# Nanobody mutants against Legionella polyplacis TsaE

The target is TsaE, the ATPase subunit type 1 of the tRNA (adenosine(37)-N6)-threonylcarbamoyltransferase complex from Candidatus Legionella polyplacis.

Target sequence: MKKKYFFKILSKRCFQSIIRQLVKVLIPPLILTFSGNIGVGKTTLIRILLKNMGIRDKVVSPTFSIVESYQNSMKNINIYHFDFYRINNICELDNIEIMDYLLQNSVCCIEWPEVIYPFIKKYVDLNFVLSLYEWGRLLSLQCLSKKGEIIMSKLGFYL

Starting nanobody, numbered sequentially: QVQLQESGGGLVQAGGSLRLSCATSTHLSDDLVIAWFRQAPGKEREFVAVLVILGGETDYANSVKNRFTISRDNAKNTVYLQMNSLKPEDTAVYYCAAAGGYVEVSNPKMYSNWGQGTQVTVSS

The predicted pose of the binder on its target:
Amino acid sequence: MKKKYFFKILSKRCFQSIIRQLVKVLIPPLILTFSGNIGVGKTTLIRILLKNMGIRDKVVSPTFSIVESYQNSMKNINIYHFDFYRINNICELDNIEIMDYLLQNSVCCIEWPEVIYPFIKKYVDLNFVLSLYEWGRLLSLQCLSKKGEIIMSKLGFYL
Amino acid sequence: QVQLQESGGGLVQAGGSLRLSCATSTHLSDDLVIAWFRQAPGKEREFVAVLVILGGETDYANSVKNRFTISRDNAKNTVYLQMNSLKPEDTAVYYCAAAGGYVEVSNPKMYSNWGQGTQVTVSS
């Protein structure tokens, strides 16, 4: 079994605290996937993540444009936010050249990865799954690479 | 702190089934997960299965996937481990354990609350 973590999320402040600590231990390049039902908070999680990486731009999900790009000018690293919600098969992505993004020295945040997951799975470092319940949210975090395991081991040190 | 007590262990032939129970002394609302671990003689405790208490999400070690099922009866404050198609390699002391807040699922050190264990022996 790949290493997996569960976090009990009772508030937005709890969300922000976990993500702030996670950013301190991230090691670019990174490929991060985000799954969960509509409205569960995936884009909010990505917004908090990018803000803690120094992105001051307005972060909205690129549901129609498929990808949005950001640059952390202080660290000279590109950050890409993908949203595949409207994509039904991989052939609809021919004009984006997804592998060109995944192979860069960058951070990729991918919402709704399911349609392309068989093709990118071996490149993914961390998979985030959010679930909504009456008491709050469950964040499930799965390590899919050795780098992902190292990152999460370091996070446990700060929690 | 909730107290955990395992039961349902015993001797069974390979291919057989057992159902383990993990009874809790109180409601589990303060904990995030209940998990089963097992320990064979001379080996480290290993993860078997986990249940998210208030969400019902489950996960399993690869060695038991599709053979074991973790479930819960809220009315009885009991978590079950249904073990089917048992193999001699499943022979171990089985423990239930609880963790709250956050947890690295397969790491026994993340669990602060443990039962005393129940022996399962699978003969060939």

All structures and changes in binding described here are computed, and none is measured.

## 1. D30->N

Binder D30, in CDR1, only grazes target K8. With D30->N, predicted binding is improved, and this mutant becomes the working design. N30 grazes the same lysine, so the contacts do not explain the gain.

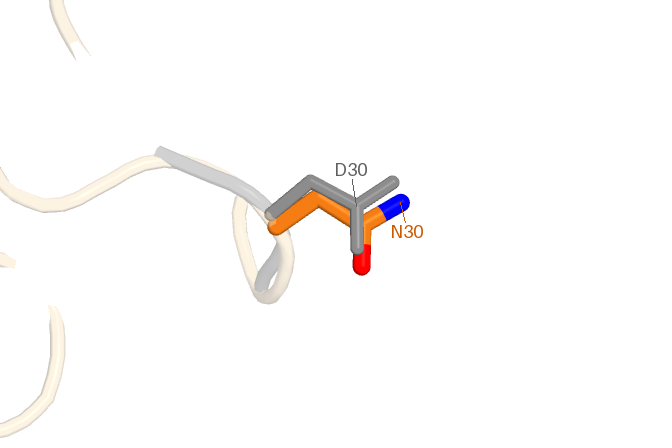
D30->N, with no target residue near enough to draw; close-ups show old side chains gray, new ones orange and target residues blue. Only one of the repeated predictions is pictured each time, with dashes for its possible hydrogen bonds; a bond that most other predictions lack is treated as absent in the text.

## 2. D31->N, L32->Y, V52->T

In CDR1, D31 brushes target K8 and L32 rests against target F6, F7 and K8. V52, in CDR2, meets target F6 and L138. Predicted affinity falls sharply, and no reliable complex emerges. A bulkier residue at 32 or a polar one at 52 may disturb the packing around target F6.

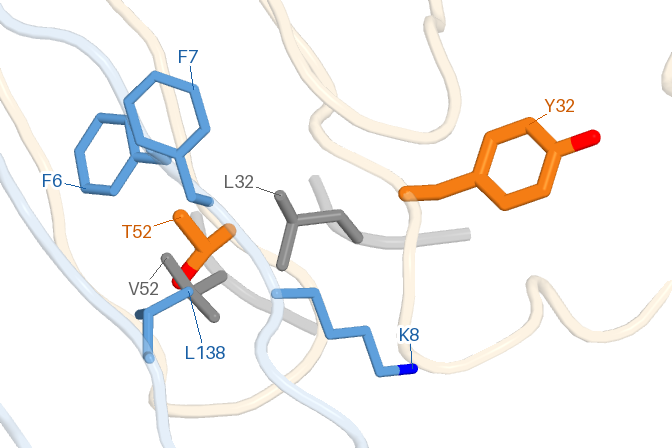
V52->T and L32->Y with target F6, F7, K8 and L138.

## 3. D59->Y, G101->D, E104->Y

CDR2's D59 forms a salt bridge with target K4. In CDR3, G101 hydrogen-bonds backbone to backbone with target K8, while E104 bridges to target K3 and both touches and hydrogen-bonds to target Y5. The mutant underperforms badly in silico, and its placement is uncertain. Removing the acidic partners of those lysines is a possible cause.

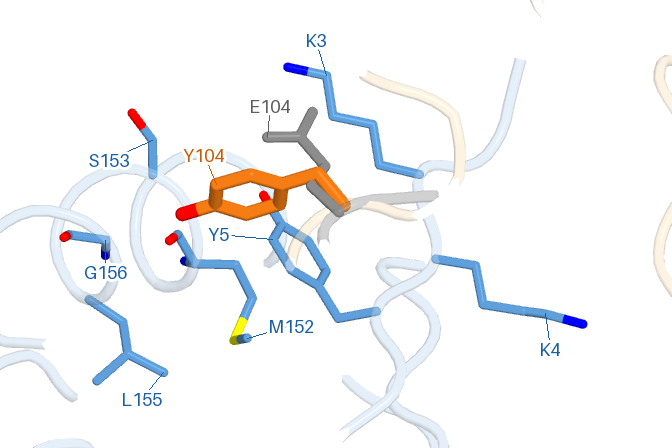
E104->Y, laid onto the earlier design's pose, with target K3, K4, Y5, M152, S153, L155 and G156.

## 4. V105->T

V105, in CDR3, pairs its backbone with target K4 and lies against K4 and F6 of that strand. The mutation is predicted to weaken binding. T105 keeps the pairing and the F6 contact, but trades packing against K4 for another hydrogen bond to its backbone. Threonine is shaped like valine, so the likely cost is polarity beside the aromatic ring.

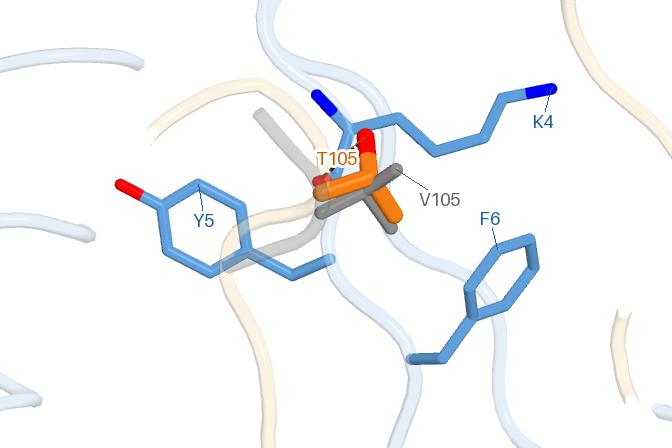
V105->T with target K4, Y5 and F6.

## 5. D31->Q, V52->I, L54->I

D31 skims target K8, V52 touches target F6 and L138, and CDR2's L54 leans on target W135. Predicted affinity decreases. Q31 makes no lasting contact, I52 loses target L138, and I54 adds target Y133. Binder E57 takes over the salt bridge to target K4 from D59. Binder V103 also stops touching target F6, suggesting a poorer fit around that ring.

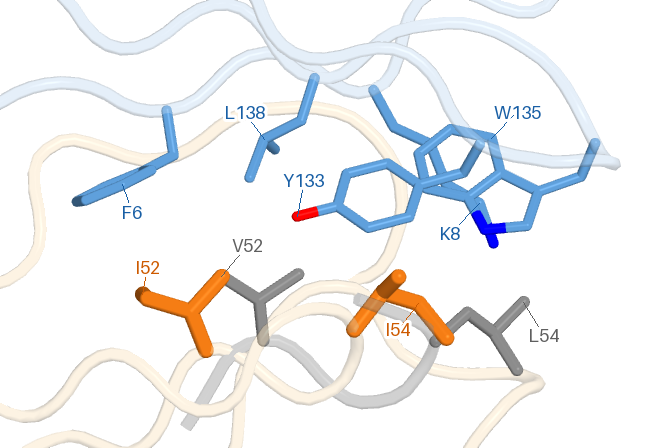
L54->I and V52->I with target F6, K8, Y133, W135 and L138.

## 6. L54->A, M110->Y

L54 sits against target W135, while CDR3's M110 has no persistent contact. Predicted affinity rises, and both mutations enter the working design.

A54 now touches target Y133, and Y110 lightly meets target Y5 and G156. The salt bridge to target K4 passes from binder D59 to E57. Binder E104 loses its salt bridge to target K3 and hydrogen bond to target Y5, lying against both instead. A small residue may seat CDR2 better, or the tyrosine may add useful surface; their effects cannot be separated.

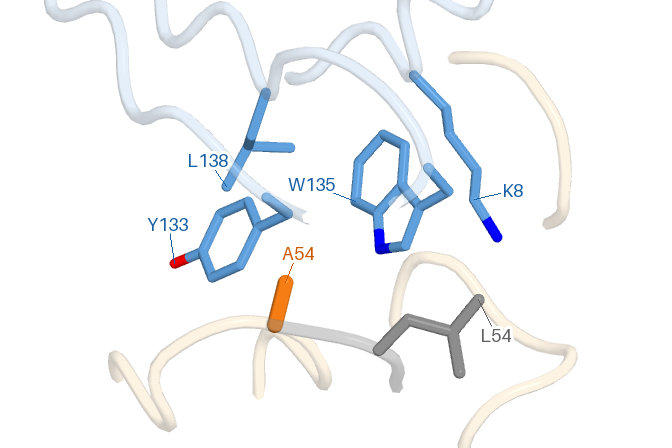
L54->A with target K8, Y133, W135 and L138.

## 7. D59->R, Y102->F, Y110->S

D59 now only brushes target M1 and K4. CDR3's Y102 lies against target F7 and L159, and Y110 skims target Y5 and G156. Predicted binding is greatly reduced, with no dependable model of the complex. Arginine could be repelled by the target's lysine-rich N-terminus, though either tyrosine's loss may contribute.

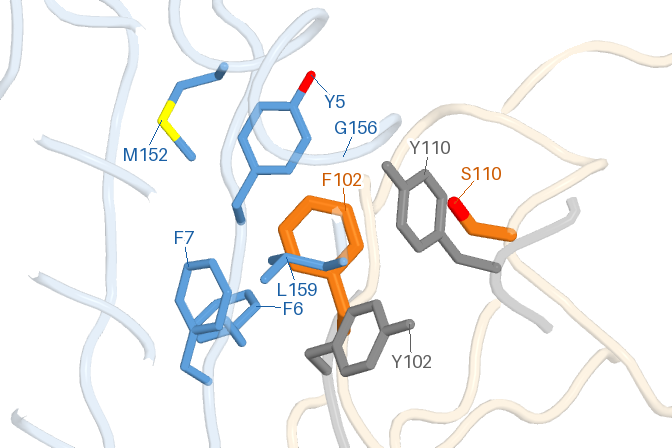
Y102->F and Y110->S with target Y5, F6, F7, M152, G156 and L159.

## 8. A54->L, G55->T, G101->L

A54 touches target Y133, to which neighbouring G55 makes a backbone hydrogen bond. G101 pairs with the backbone of target K8. Predicted affinity drops steeply, and the nanobody finds no convincing position. Leucine at 54 was accommodated earlier, so suspicion falls on the replaced glycines, whose backbone freedom a branched side chain can restrict.

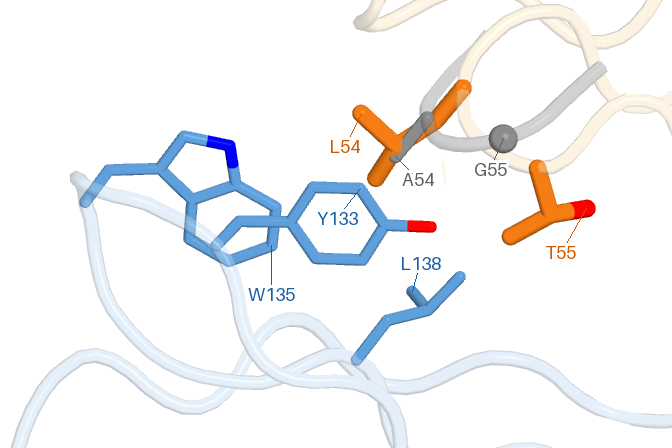
A54->L and G55->T with target Y133, W135 and L138.

## 9. D31->L, G55->N, G101->L

D31 has no stable contact at this point, while the backbones of G55 and G101 bond to target Y133 and K8 respectively. This mutant outperforms the working design in silico and replaces it.

L31 grazes target K8, N55 gives up the hydrogen bond for light contact with target Y133 and L138, and L101 preserves the backbone pairing. These contacts do not explain the gain. Since L101 is tolerated here, T55 becomes the likelier problem in mutant 8: asparagine adopts glycine-like turn conformations more readily than threonine.

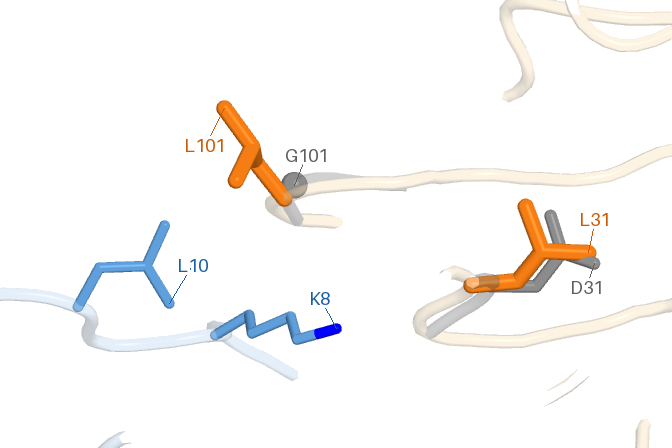
G101->L and D31->L with target K8 and L10.

## 10. A54->F, L101->Q, Y102->L

A54 contacts target Y133, L101 pairs with target K8, and Y102 covers target F7 and L159. Together the mutations are predicted to weaken binding severely. F54 spreads across target K8, Y133 and W135 and makes a backbone hydrogen bond to Y133, while Q101 and L102 retain the old partners. Binder S29 loses its backbone hydrogen bond to target K8, so the large ring may be displacing CDR1.

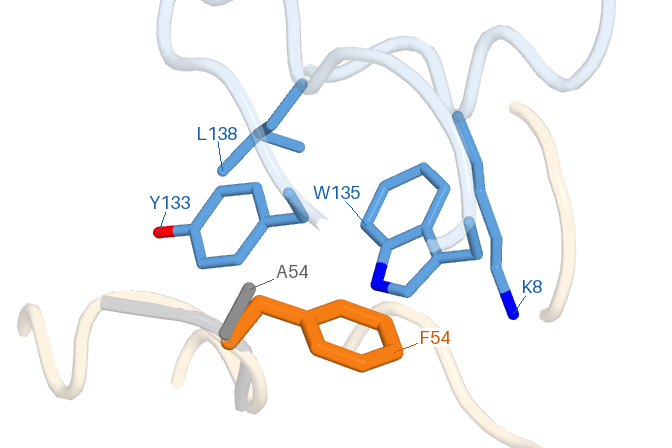
A54->F with target K8, Y133, W135 and L138.

## 11. Y102->V, E104->Q

Y102 spans target F7 and L159, and E104 lies along target K3 and Y5. Predicted binding is reduced. V102 no longer reaches L159. Q104 keeps Y5 but exchanges K3 for a hydrogen bond to the target K2 backbone, and framework F47 loses target M1. Less hydrophobic coverage and a missing negative charge are both plausible costs.

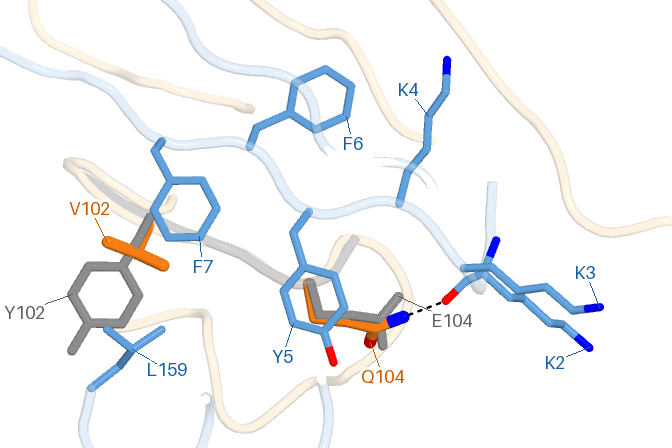
E104->Q and Y102->V with target K2, K3, K4, Y5, F6, F7 and L159.

## 12. V103->T, Y110->S

CDR3's V103 meets target F6 through both backbone pairing and packing, while Y110 brushes target Y5 and G156. The mutant underperforms in silico. T103 keeps valine's contacts, but S110 has no steady partner. Binder L32 gains target F7 and K8, L101 gains target L10, and E104 loses target K3. A hydroxyl beside F6 may be unfavorable, as may removing the ring at 110.

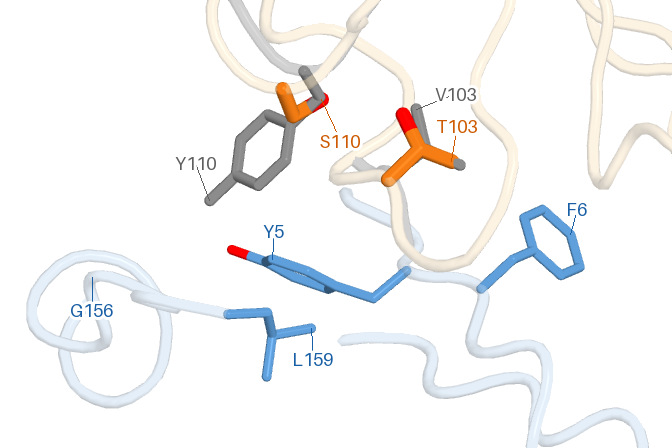
V103->T and Y110->S with target Y5, F6, G156 and L159.

## 13. E57->F, V105->D

E57, in CDR2, forms the salt bridge to target K4, V105 pairs with that lysine's backbone, and both touch target F6. Predicted affinity falls. Both new side chains lie against K4 and F6, and the pairing survives, but the salt bridge is gone. Aspartate beside F6 probably pays for shedding water, consistent with mutant 4.

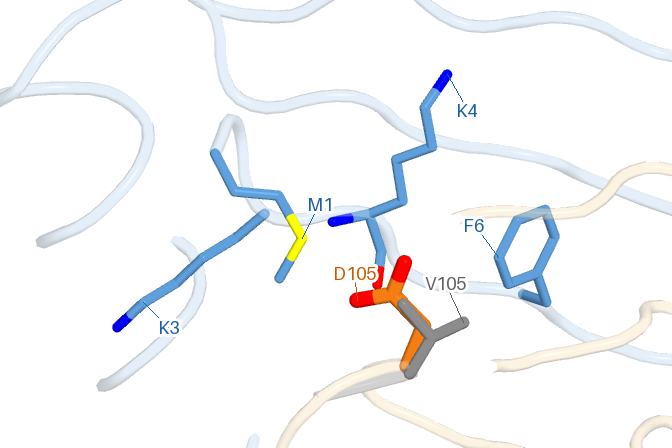
V105->D with target M1, K3, K4 and F6.

## 14. L31->V

L31 makes glancing contact with target K8. Predicted binding is essentially unchanged, and the working design keeps leucine. V31 touches K8 just as lightly, suggesting that this peripheral position is indifferent to the size difference.

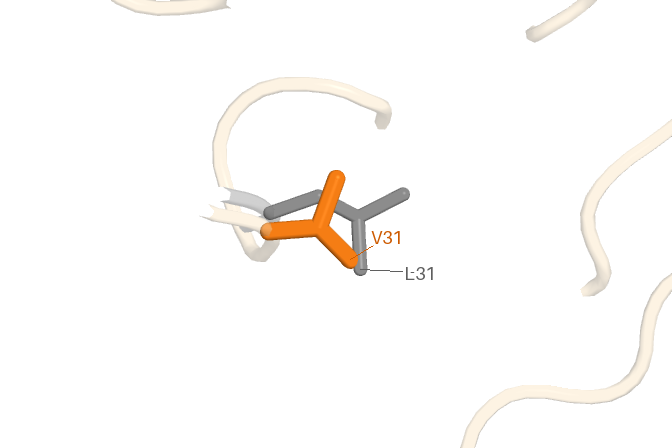
L31->V, with no target residue close enough to draw.

## 15. Y102->L, S106->W, Y110->W

Y102 rests on target F7 and L159, CDR3's S106 skims target M1, and Y110 grazes target Y5 and G156. Predicted affinity decreases. W106 settles against target M1 and W110 against target Y5, L155 and L159. Meanwhile L102 loses L159, binder F47 loses M1, and binder E104 leaves target K3 while hydrogen-bonding to Y5. The tryptophans may largely displace existing contacts.

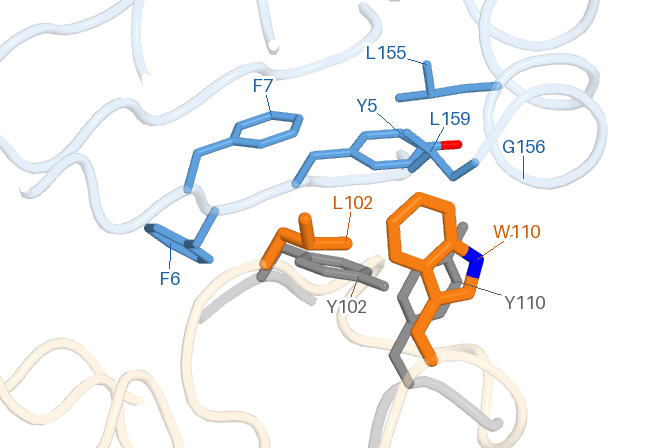
Y102->L and Y110->W with target Y5, F6, F7, L155, G156 and L159.

## 16. N30->D, Y102->M, V103->W

N30 brushes target K8, Y102 contacts target F7 and L159, and V103 pairs with and leans on target F6. Predicted binding is drastically reduced, and no trustworthy pose results. The mutant undoes the first gain, but tryptophan crowding the paired backbones seems the greater risk.

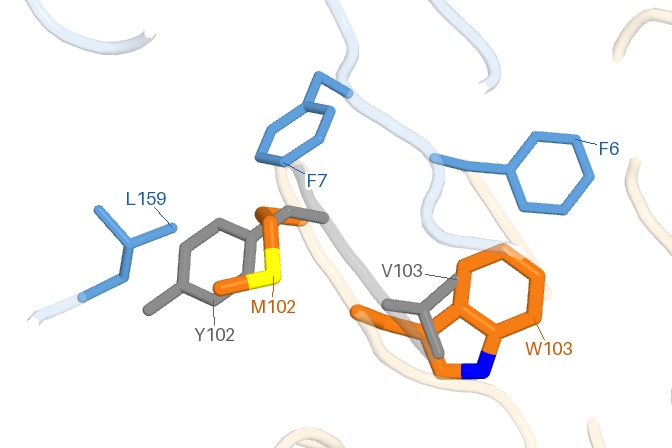
V103->W and Y102->M with target F6, F7 and L159.

## 17. E104->Y

E104 lies against target K3 and Y5. This mutation is predicted to weaken binding. Y104 keeps both partners and adds target K4, while binder D59 and Y110 gain hydrogen bonds to the target M1 backbone and Y5 respectively. The contacts do not explain the decline, but negative charge near the lysines may matter even without a salt bridge.

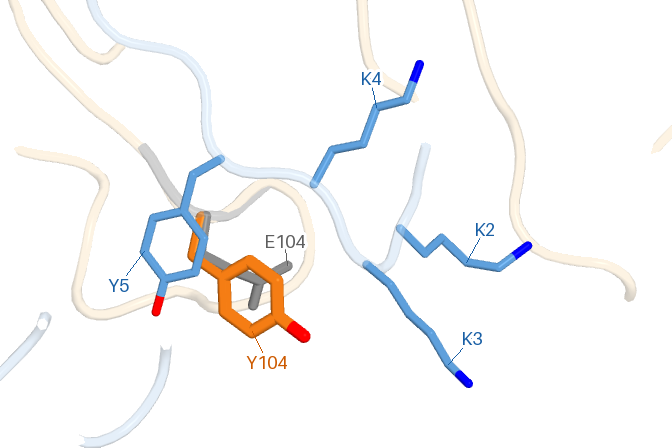
E104->Y with target K2, K3, K4 and Y5.

## What the predictions favor

The best design is mutant 9, carrying D30->N, D31->L, L54->A, G55->N, G101->L and M110->Y. Its interface is confidently modelled, and its predicted affinity is far above that of the start.

Final sequence: QVQLQESGGGLVQAGGSLRLSCATSTHLSNLLVIAWFRQAPGKEREFVAVLVIANGETDYANSVKNRFTISRDNAKNTVYLQMNSLKPEDTAVYYCAAAGLYVEVSNPKYYSNWGQGTQVTVSS

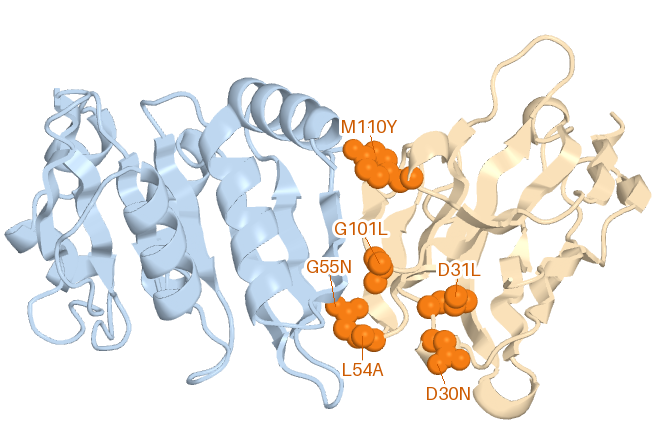
The final complex, with the target pale blue, the binder pale orange and side chains that differ from the start as orange spheres.

The predictions favor a CDR3 that runs along the target's N-terminal strand, with binder positions 101, 103 and 105 pairing backbones with target K8, F6 and K4. Target F6 appears to want compact hydrophobic neighbours, supplied by binder L32, V52, V103 and V105. Binder Y102 covers target F7 and L159; every mutant replacing it has lower predicted affinity, though none changes it alone.

Acidic residues at binder positions 57 and 104 suit target K4 and K3, while binder F47 and D59 meet target M1. Alanine at 54, beside target Y133, and tyrosine at 110 are favored as a pair. Asparagine is preferred to aspartate at 30, and 31 accepts leucine or valine.

The clearest changes to avoid are threonine at 105 and tyrosine at 104. Combined mutations also caution against polar or bulky replacements around target F6, arginine at 59, threonine at 55 and a large ring at 54, even where added bulk brings new contacts.